# Fitting a nanobody to the strands of a BON domain

This site on a BON domain-containing protein from Blastopirellula poses a mixed chemical problem. Its strands and loops place hydrophobic side chains beside acidic and basic ones, so a binder must cover nonpolar surface without leaving polar groups cut off from both water and hydrogen-bond partners. Every structure and binding outcome described here is computed, not measured.

Target sequence: MNAISTELEIMAGEDRRASSDAILTTAARQLLDASGRAELSRLYCAACDGEVVLCGTVPTDTLKLSAVRLVSRLTSVRRVSDFIEVAH

Starting nanobody: QVQLQESGGGLVQPGGSLRLSCAASGGTISDYTMSWVRQAPGEGREWVSSIFPRRNIKFYADSVKGRFTIARDNVKNTLYLLMDSLKSDDTAVYYCAKPKSDGRYSSKYHWGQGTQVTVSS

Computed backbone of the complex, before any changes:
């Protein structure tokens, strides 16, 4: 049985994807924090395989769109999933 | 057109547990980020948890971290929320949500009818 070799290859692939996910999450977090808007700093974001999910609450549609536009400009973002609620 | 049916809600005491289910029909959930949201009476909807497609990468609102677990069974086309250590603040209608679009941007979602969770002593 040669499962050890296959397991190491799977773990190495997962490590590379986890590093890319962490880099993208950090970049998205930094953009939201650097926006100068506390409402965007309070948003949760996470990334996996080029998809960024944004969650939380903002008071206006304009802020919701701003958050989406900011993270959409990152080079490695392939998709933004917006679960942001607008609470007027 | 996908339909989502939540179930598993009920009345429990503080500290109790519940397992919510969201059965999907008319479309698969395996390729989408799926979410649970909740709405307490008189409140807006609050995001609870999400799970990414294809991998078991999960994330949670701070208010439920360590107490709730999101899971997905792609064979049964069903999303789950295991809720432990329930508190009165968890009282709400719980909805599952699936993106309407599989393009680069999704902000509109299919929702189920919701399932009521009531935590009271």
């Amino acid at each position: 049985m040669n499962a050890i070799s296959t397991e190491l290859e799977i773990m190495a692939g997962e490590d590379r994807r986890a590093s890319s996910d962490a880099i993208l999450t950090t970049a998205a977090r930094q953009l939201l924090d650097a926006s100068g808007r506390a409402e965007l700093s309070r948003l949760y974001c996470a990334a996996c395989d080029g998809e960024v999910v944004l969650c939380g609450t903002v008071p206006t549609d304009t802020l919701k769109l701003s958050a989406v536009r900011l993270v959409s400009r990152l080079t490695s973002v392939r998709r933004v999933s917006d679960f942001i609620e607008v609470a007027h | 057109q996908v339909q989502l049916q939540e179930s598993g809600g009920g009345l429990v005491q503080p500290g109790g547990s519940l397992r919510l289910s969201c059965a999907a029909s008319g479309g698969t959930i395996s390729d989408y980020t799926m979410s649970w949201v909740r709405q307490a009476p008189g409140e807006g909807r609050e995001w609870v948890s999400s799970i990414f497609p294809r991998r078991n990468i999960k994330f949670y609102a701070d208010s439920v971290k360590g107490r709730f677990t999101i899971a997905r069974d792609n064979v049964k086309n069903t999303l789950y929320l295991l809720m432990d250590s329930l508190k009165s603040d968890d009282t709400a209608v719980y909805y599952c949500a699936k993106p309407k679009s599989d393009g680069r941007y999704s902000s509109k979602y299919h929702w189920g009818q919701g399932t009521q969770v009531t935590v009271s002593s």

Numbering is sequential along each chain and follows no antibody scheme. At the start, the binder's CDR3 loop runs along target Arg79 to Phe83, while CDR2 faces the region around target Cys48, Asp49 and Glu51. All swaps are in the binder, and each mutant is compared with the reference, the best design so far.

## 1. Asn56Asp and Ser106Thr

With Asn56Asp in CDR2 and Ser106Thr in CDR3, the binder's predicted hold on the target is stronger. Position 56 has no lasting target contact in either form, and Thr106 keeps serine's backbone hydrogen bonds to target Val80 and Asp82. Binder Arg54 gains a salt bridge to target Asp49. Threonine's branched side chain may favor a strand-like backbone, though neither swap is tested alone. Both enter the reference.

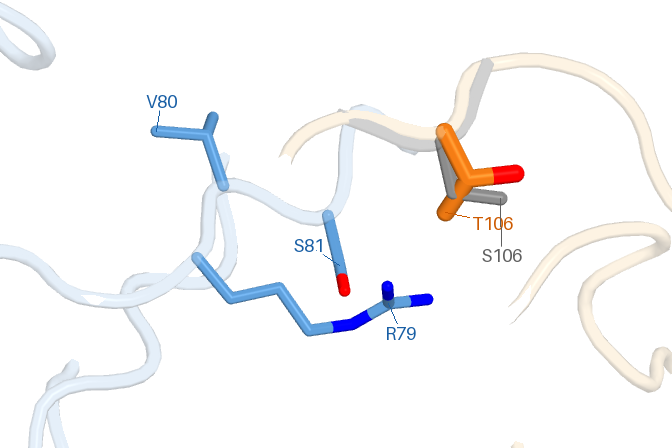
Ser106Thr beside target Arg79, Val80 and Ser81, with the old side chain gray, the new one orange and target residues blue. Dashes in these pictures mark polar contacts in a single prediction; only those that persist from model to model count as bonds in the text.

## 2. Phe52Gln

The Phe52Gln mutant is expected to bind far more tightly than the reference. In CDR2, phenylalanine lies against target Ala46 to Cys48, Glu51 and Val53, whereas glutamine hydrogen-bonds to target Glu51 and the Cys48 backbone. It probably satisfies polar groups that the ring merely covers. The gain comes despite lost salt bridges from binder Arg54 to target Asp49 and binder Arg55 to target Asp21. Gln52 is carried forward.

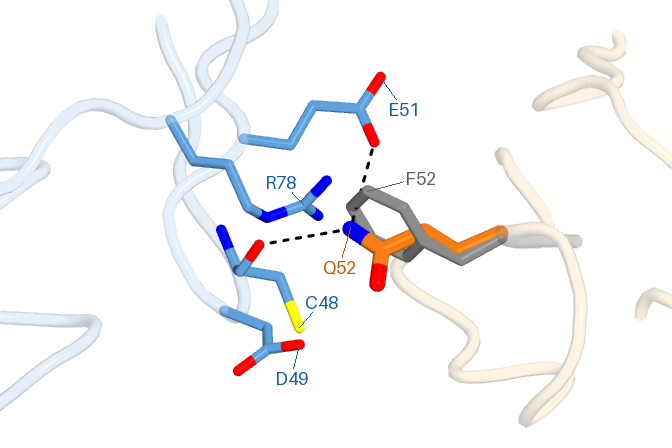
Phe52Gln near target Cys48, Asp49, Glu51 and Arg78, with the old binder laid onto the new pose.

## 3. Thr106His

Thr106His is predicted to be strongly affinity-reducing. Histidine keeps the backbone bonds to target Val80 and Asp82, but trades a hydrogen bond with target Arg79 for one with Ser81 and presses against both residues. The binder shifts, suggesting that the ring is too bulky for the original fit. Thr106 stays.

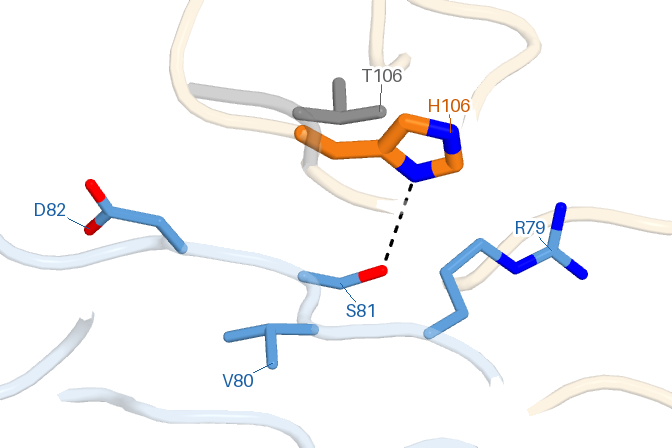
Thr106His alongside target Arg79 through Asp82.

## 4. Arg55Lys

In the Arg55Lys mutant, the binder's modelled hold is essentially unchanged. This CDR2 arginine forms a salt bridge with target Asp49, while the shorter lysine finds no stable partner. The bridge apparently adds little, as is common for charge pairs competing with water. The reference keeps Arg55.

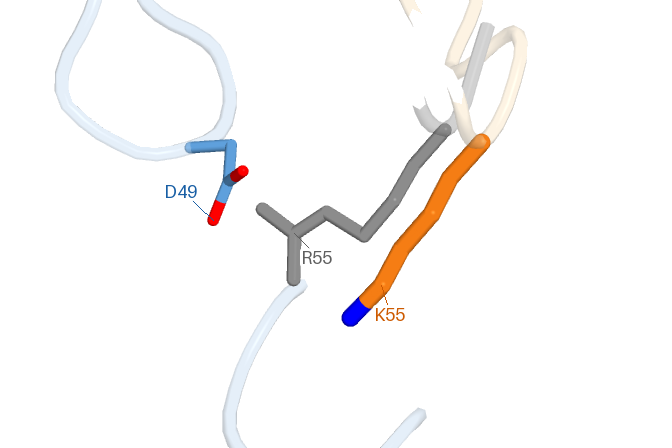
Arg55Lys with target Asp49.

## 5. Arg104Tyr and Thr106Pro

The mutant carrying Arg104Tyr and Thr106Pro in CDR3 is expected to bind far less tightly. Tyr104 preserves arginine's bonds to the backbone of target Val77 and Val80. Pro106, however, loses the backbone pairing with target Val80 and Asp82, and binder Tyr105 lets go of target Asp82. Proline has no backbone NH to donate, making it the likelier cause. Neither swap is kept.

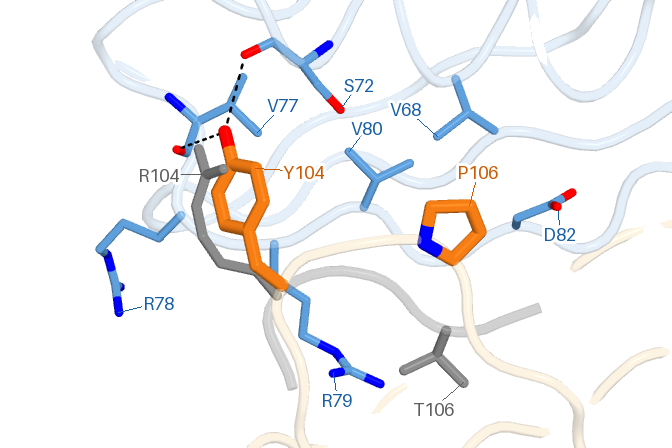
Arg104Tyr and Thr106Pro among target Val68, Ser72, Val77 through Val80, and Asp82.

## 6. Ile57Thr and Lys58Ala

Together, the CDR2 swaps Ile57Thr and Lys58Ala are predicted to be affinity-enhancing. Ile57 rests against target Asp49, whereas threonine only grazes target Arg17 and Cys48. Ala58 gives up lysine's faint contact with target Cys48. Elsewhere, binder Asp62 gains a hydrogen bond to target Tyr44, and binder Arg104 settles against target Arg78. Removing a hydrophobic group from beside a carboxylate may help, but the local contacts offer no clear explanation. Both swaps join the reference.

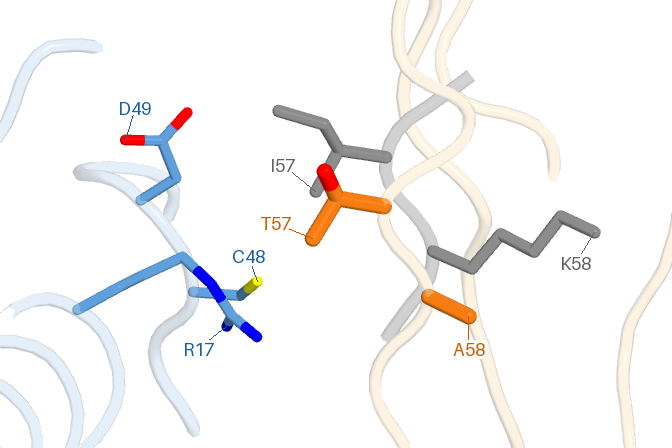
Ile57Thr and Lys58Ala near target Arg17, Cys48 and Asp49.

## 7. Asp102Gln

With Asp102Gln, the computed hold on the target is about the same. Both residues only brush target Arg79, so the negative charge at this CDR3 position seems dispensable, even with an arginine nearby. Asp102 remains.

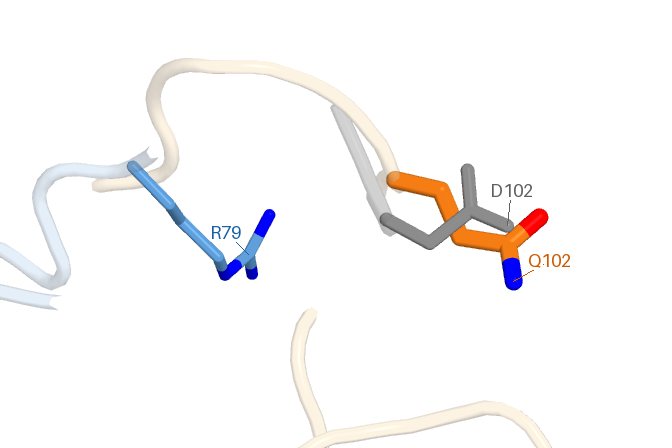
Asp102Gln beside target Arg79.

## 8. Gln52Tyr and Ser107Asn

The Gln52Tyr and Ser107Asn mutant is expected to bind much less tightly than the reference. Tyrosine still bonds to the backbone of target Cys48, but lies against target Glu51 without glutamine's hydrogen bond. Binder Thr33 also loses its bond to that glutamate. In CDR3, Asn107 touches target Asp82 as serine does. This points toward an unsatisfied target Glu51, without isolating either swap. Both are dropped.

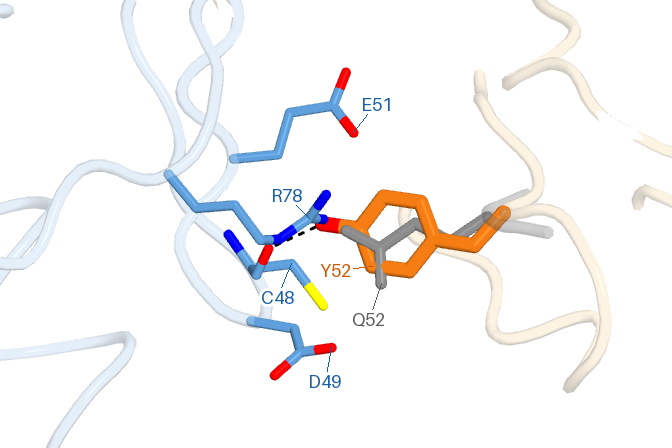
Gln52Tyr with target Cys48, Asp49, Glu51 and Arg78.

## 9. Thr106Val

Thr106Val is modelled as affinity-neutral. Valine has nearly threonine's shape and keeps the backbone bonds to target Val80 and Asp82, while binder Asp102 picks up a salt bridge to target Arg79. Compact shape and backbone pairing therefore appear to matter more here than the hydroxyl. The reference retains Thr106.

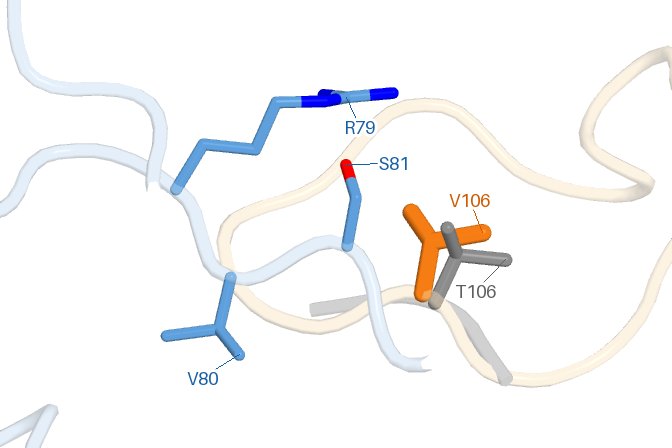
Thr106Val next to target Arg79, Val80 and Ser81.

## 10. Arg104Tyr and Tyr109Phe

With Arg104Tyr and Tyr109Phe in CDR3, the predicted hold is about unchanged. Tyr104 keeps the backbone pairing with target Val80 and hydrogen-bonds to target Ser72 in place of Val77. Phe109 loses tyrosine's bond to the target Asp82 backbone but still covers Asp82 and Phe83. Both swaps seem tolerated, unless their effects cancel, which strengthens the suspicion of proline in mutant 5. Neither is adopted.

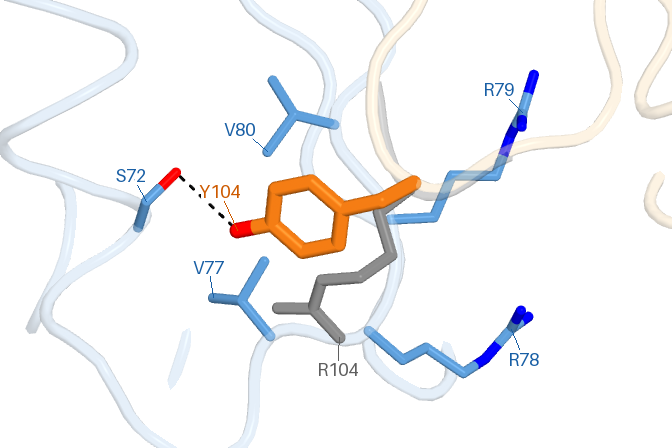
Arg104Tyr near target Ser72 and Val77 through Val80.

## 11. Gln52Val and Ser101Tyr

The mutant combining Gln52Val and Ser101Tyr is expected to bind far more weakly. Valine touches target Glu51, but its side chain cannot replace glutamine's hydrogen bonds to Glu51 and Cys48. In CDR3, Tyr101 loses serine's backbone hydrogen bond to target Arg79. Either loss could account for the result, and the reference stands.

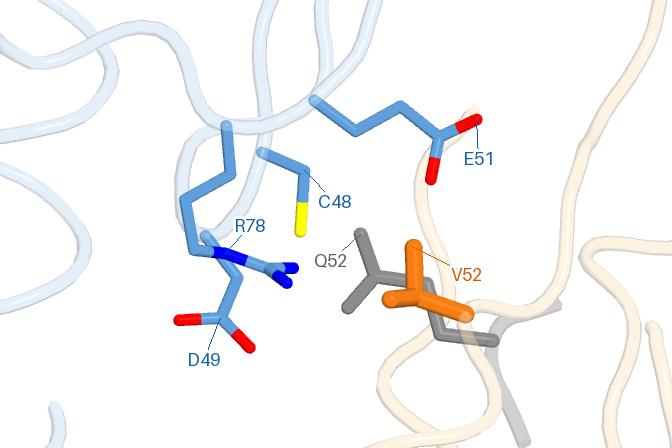
Gln52Val beside target Cys48, Asp49, Glu51 and Arg78.

## 12. Ala58Leu and Ala97Arg

Ala58Leu with Ala97Arg is predicted to be strongly affinity-reducing. No reliable bound arrangement emerges, so the new contacts are unknown. In the reference, Ala58 has no persistent target contact, and Ala97, at the base of CDR3, just reaches target Phe83. A long, charged arginine might fit poorly by that ring, but this is conjecture. Neither swap is kept.

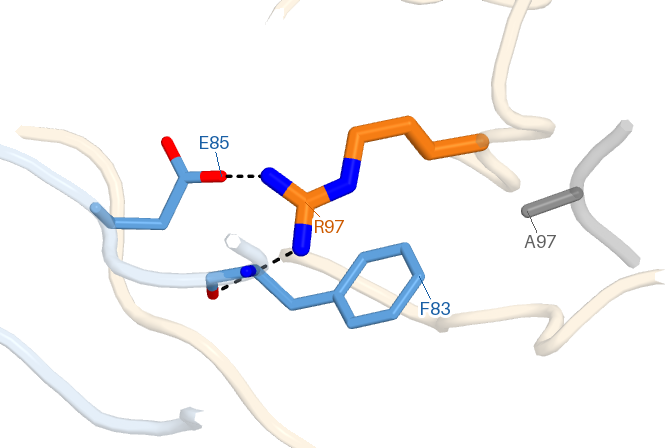
Ala97Arg with target Phe83 and Glu85.

## 13. Gln52Arg and Arg54Ser

In the Gln52Arg and Arg54Ser mutant, the modelled hold is about the same. Arg52 replaces glutamine's hydrogen bonds with salt bridges to target Asp49 and Glu51, while binder Arg55 loses its bridge to Asp49. Position 54 goes from no lasting contact to grazing target Asp49. Position 52 thus seems able to accept another polar partner for target Glu51, although the swaps could offset each other. The reference is unchanged.

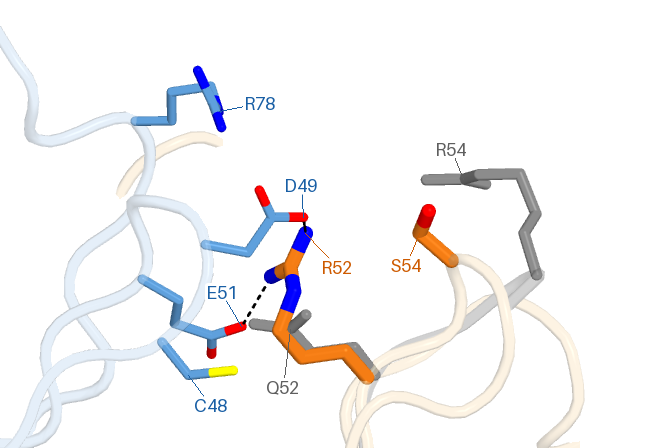
Gln52Arg and Arg54Ser near target Cys48, Asp49, Glu51 and Arg78.

## 14. Arg104Glu and Tyr109Ile

The Arg104Glu and Tyr109Ile mutant is expected to bind far less tightly. Glu104 loses arginine's bonds to the backbone of target Val77 and Val80, along with its packing against Arg78. Ile109 touches target Asp82 through Ile84 but lacks tyrosine's hydrogen bond. CDR3 appears to loosen along the target strand, with each swap's share uncertain. Both are discarded.

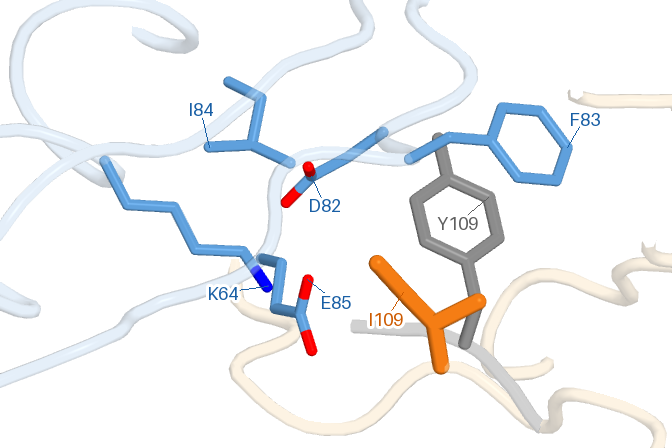
Tyr109Ile near target Lys64 and Asp82 through Glu85, with the old binder laid onto the new pose.

## 15. Tyr109Ile

Tyr109Ile alone is computed to be affinity-reducing. Isoleucine keeps contact with target Phe83 but leaves Asp82, and binder Arg45 loses its salt bridge to target Glu85. Since Phe109 is tolerated in mutant 10, the ring probably matters more than the hydroxyl. The milder loss than in mutant 14 suggests that Arg104Glu adds a penalty there. Tyr109 stays.

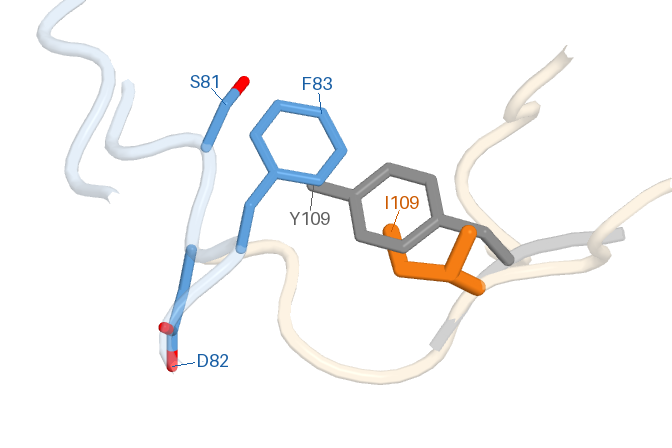
Tyr109Ile beside target Ser81, Asp82 and Phe83.

## 16. Gln52Phe and Thr106Ser

With Gln52Phe and Thr106Ser, both returns to starting residues, the predicted hold is far weaker. Phe52 exchanges the hydrogen bonds to target Cys48 and Glu51 for packing. Ser106 preserves the backbone pairing and adds a bond to target Arg79. Read alongside mutant 2, this suggests that losing glutamine is the main cost. Neither reversal is kept.

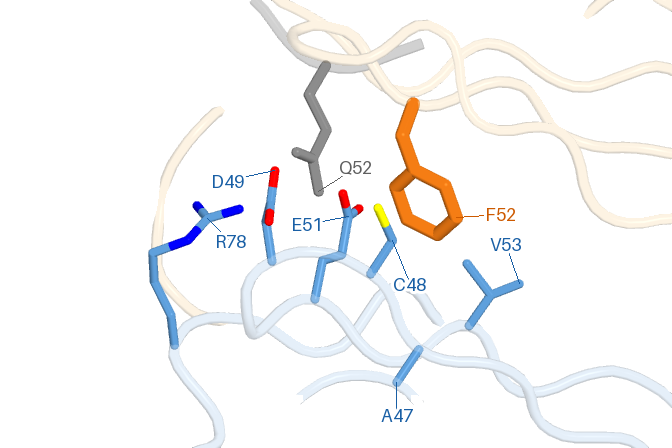
Gln52Phe among target Ala47 through Asp49, Glu51, Val53 and Arg78.

## 17. Ser35Thr and Phe59Leu

The mutant with Ser35Thr in CDR1 and Phe59Leu in CDR2 is expected to bind much less tightly. Position 35 touches target Phe83 either way, but binder Trp47 loses contact with that ring. Phe59 spans target Ala47, Cys48, Glu51 and Val53, whereas leucine reaches only Ala46 and Cys48. Reduced coverage, crowding by threonine's methyl group, or both may be responsible. The reference stands.

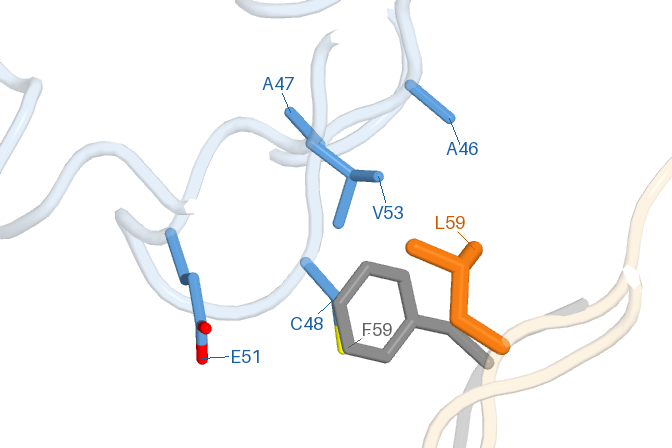
Phe59Leu with target Ala46 through Cys48, Glu51 and Val53.

## What this target asks of a binder

The best design is mutant 6, which carries Phe52Gln, Asn56Asp, Ile57Thr, Lys58Ala and Ser106Thr. It is predicted to bind far better than the start, with a confidently modelled interface.

Final sequence: QVQLQESGGGLVQPGGSLRLSCAASGGTISDYTMSWVRQAPGEGREWVSSIQPRRDTAFYADSVKGRFTIARDNVKNTLYLLMDSLKSDDTAVYYCAKPKSDGRYTSKYHWGQGTQVTVSS

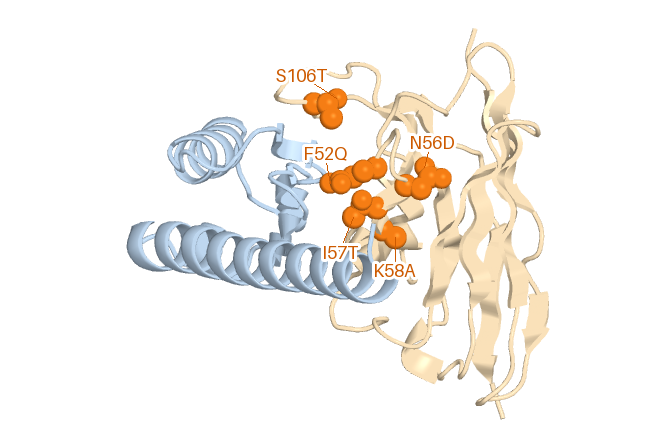
The final complex, with the target pale blue, the binder pale orange and side chains that differ from the start as orange spheres.

In CDR2, the predictions favor a polar partner for target Glu51 at binder position 52. Glutamine gives the clearest gain, and arginine appears tolerated alongside Ser54. They also favor Thr57 and Ala58 as a pair, while the salt bridge from binder Arg55 seems optional.

In CDR3, they favor backbone pairing from positions 104 and 106 to the target strand at Val80 and Asp82. Position 106 suits compact threonine or valine, position 104 appears to accept arginine or tyrosine, and position 109 prefers an aromatic ring. Binder Trp47, Phe59 and Tyr105 supply further packing, and framework Arg45 pairs with target Glu85, though none of these is tested alone.

The predictions argue against phenylalanine at binder position 52, histidine at 106 and isoleucine at 109. Less certainly, because the evidence comes from paired swaps, they also disfavor tyrosine or valine at 52, leucine at 59, glutamate at 104, proline at 106 and added bulk facing target Phe83.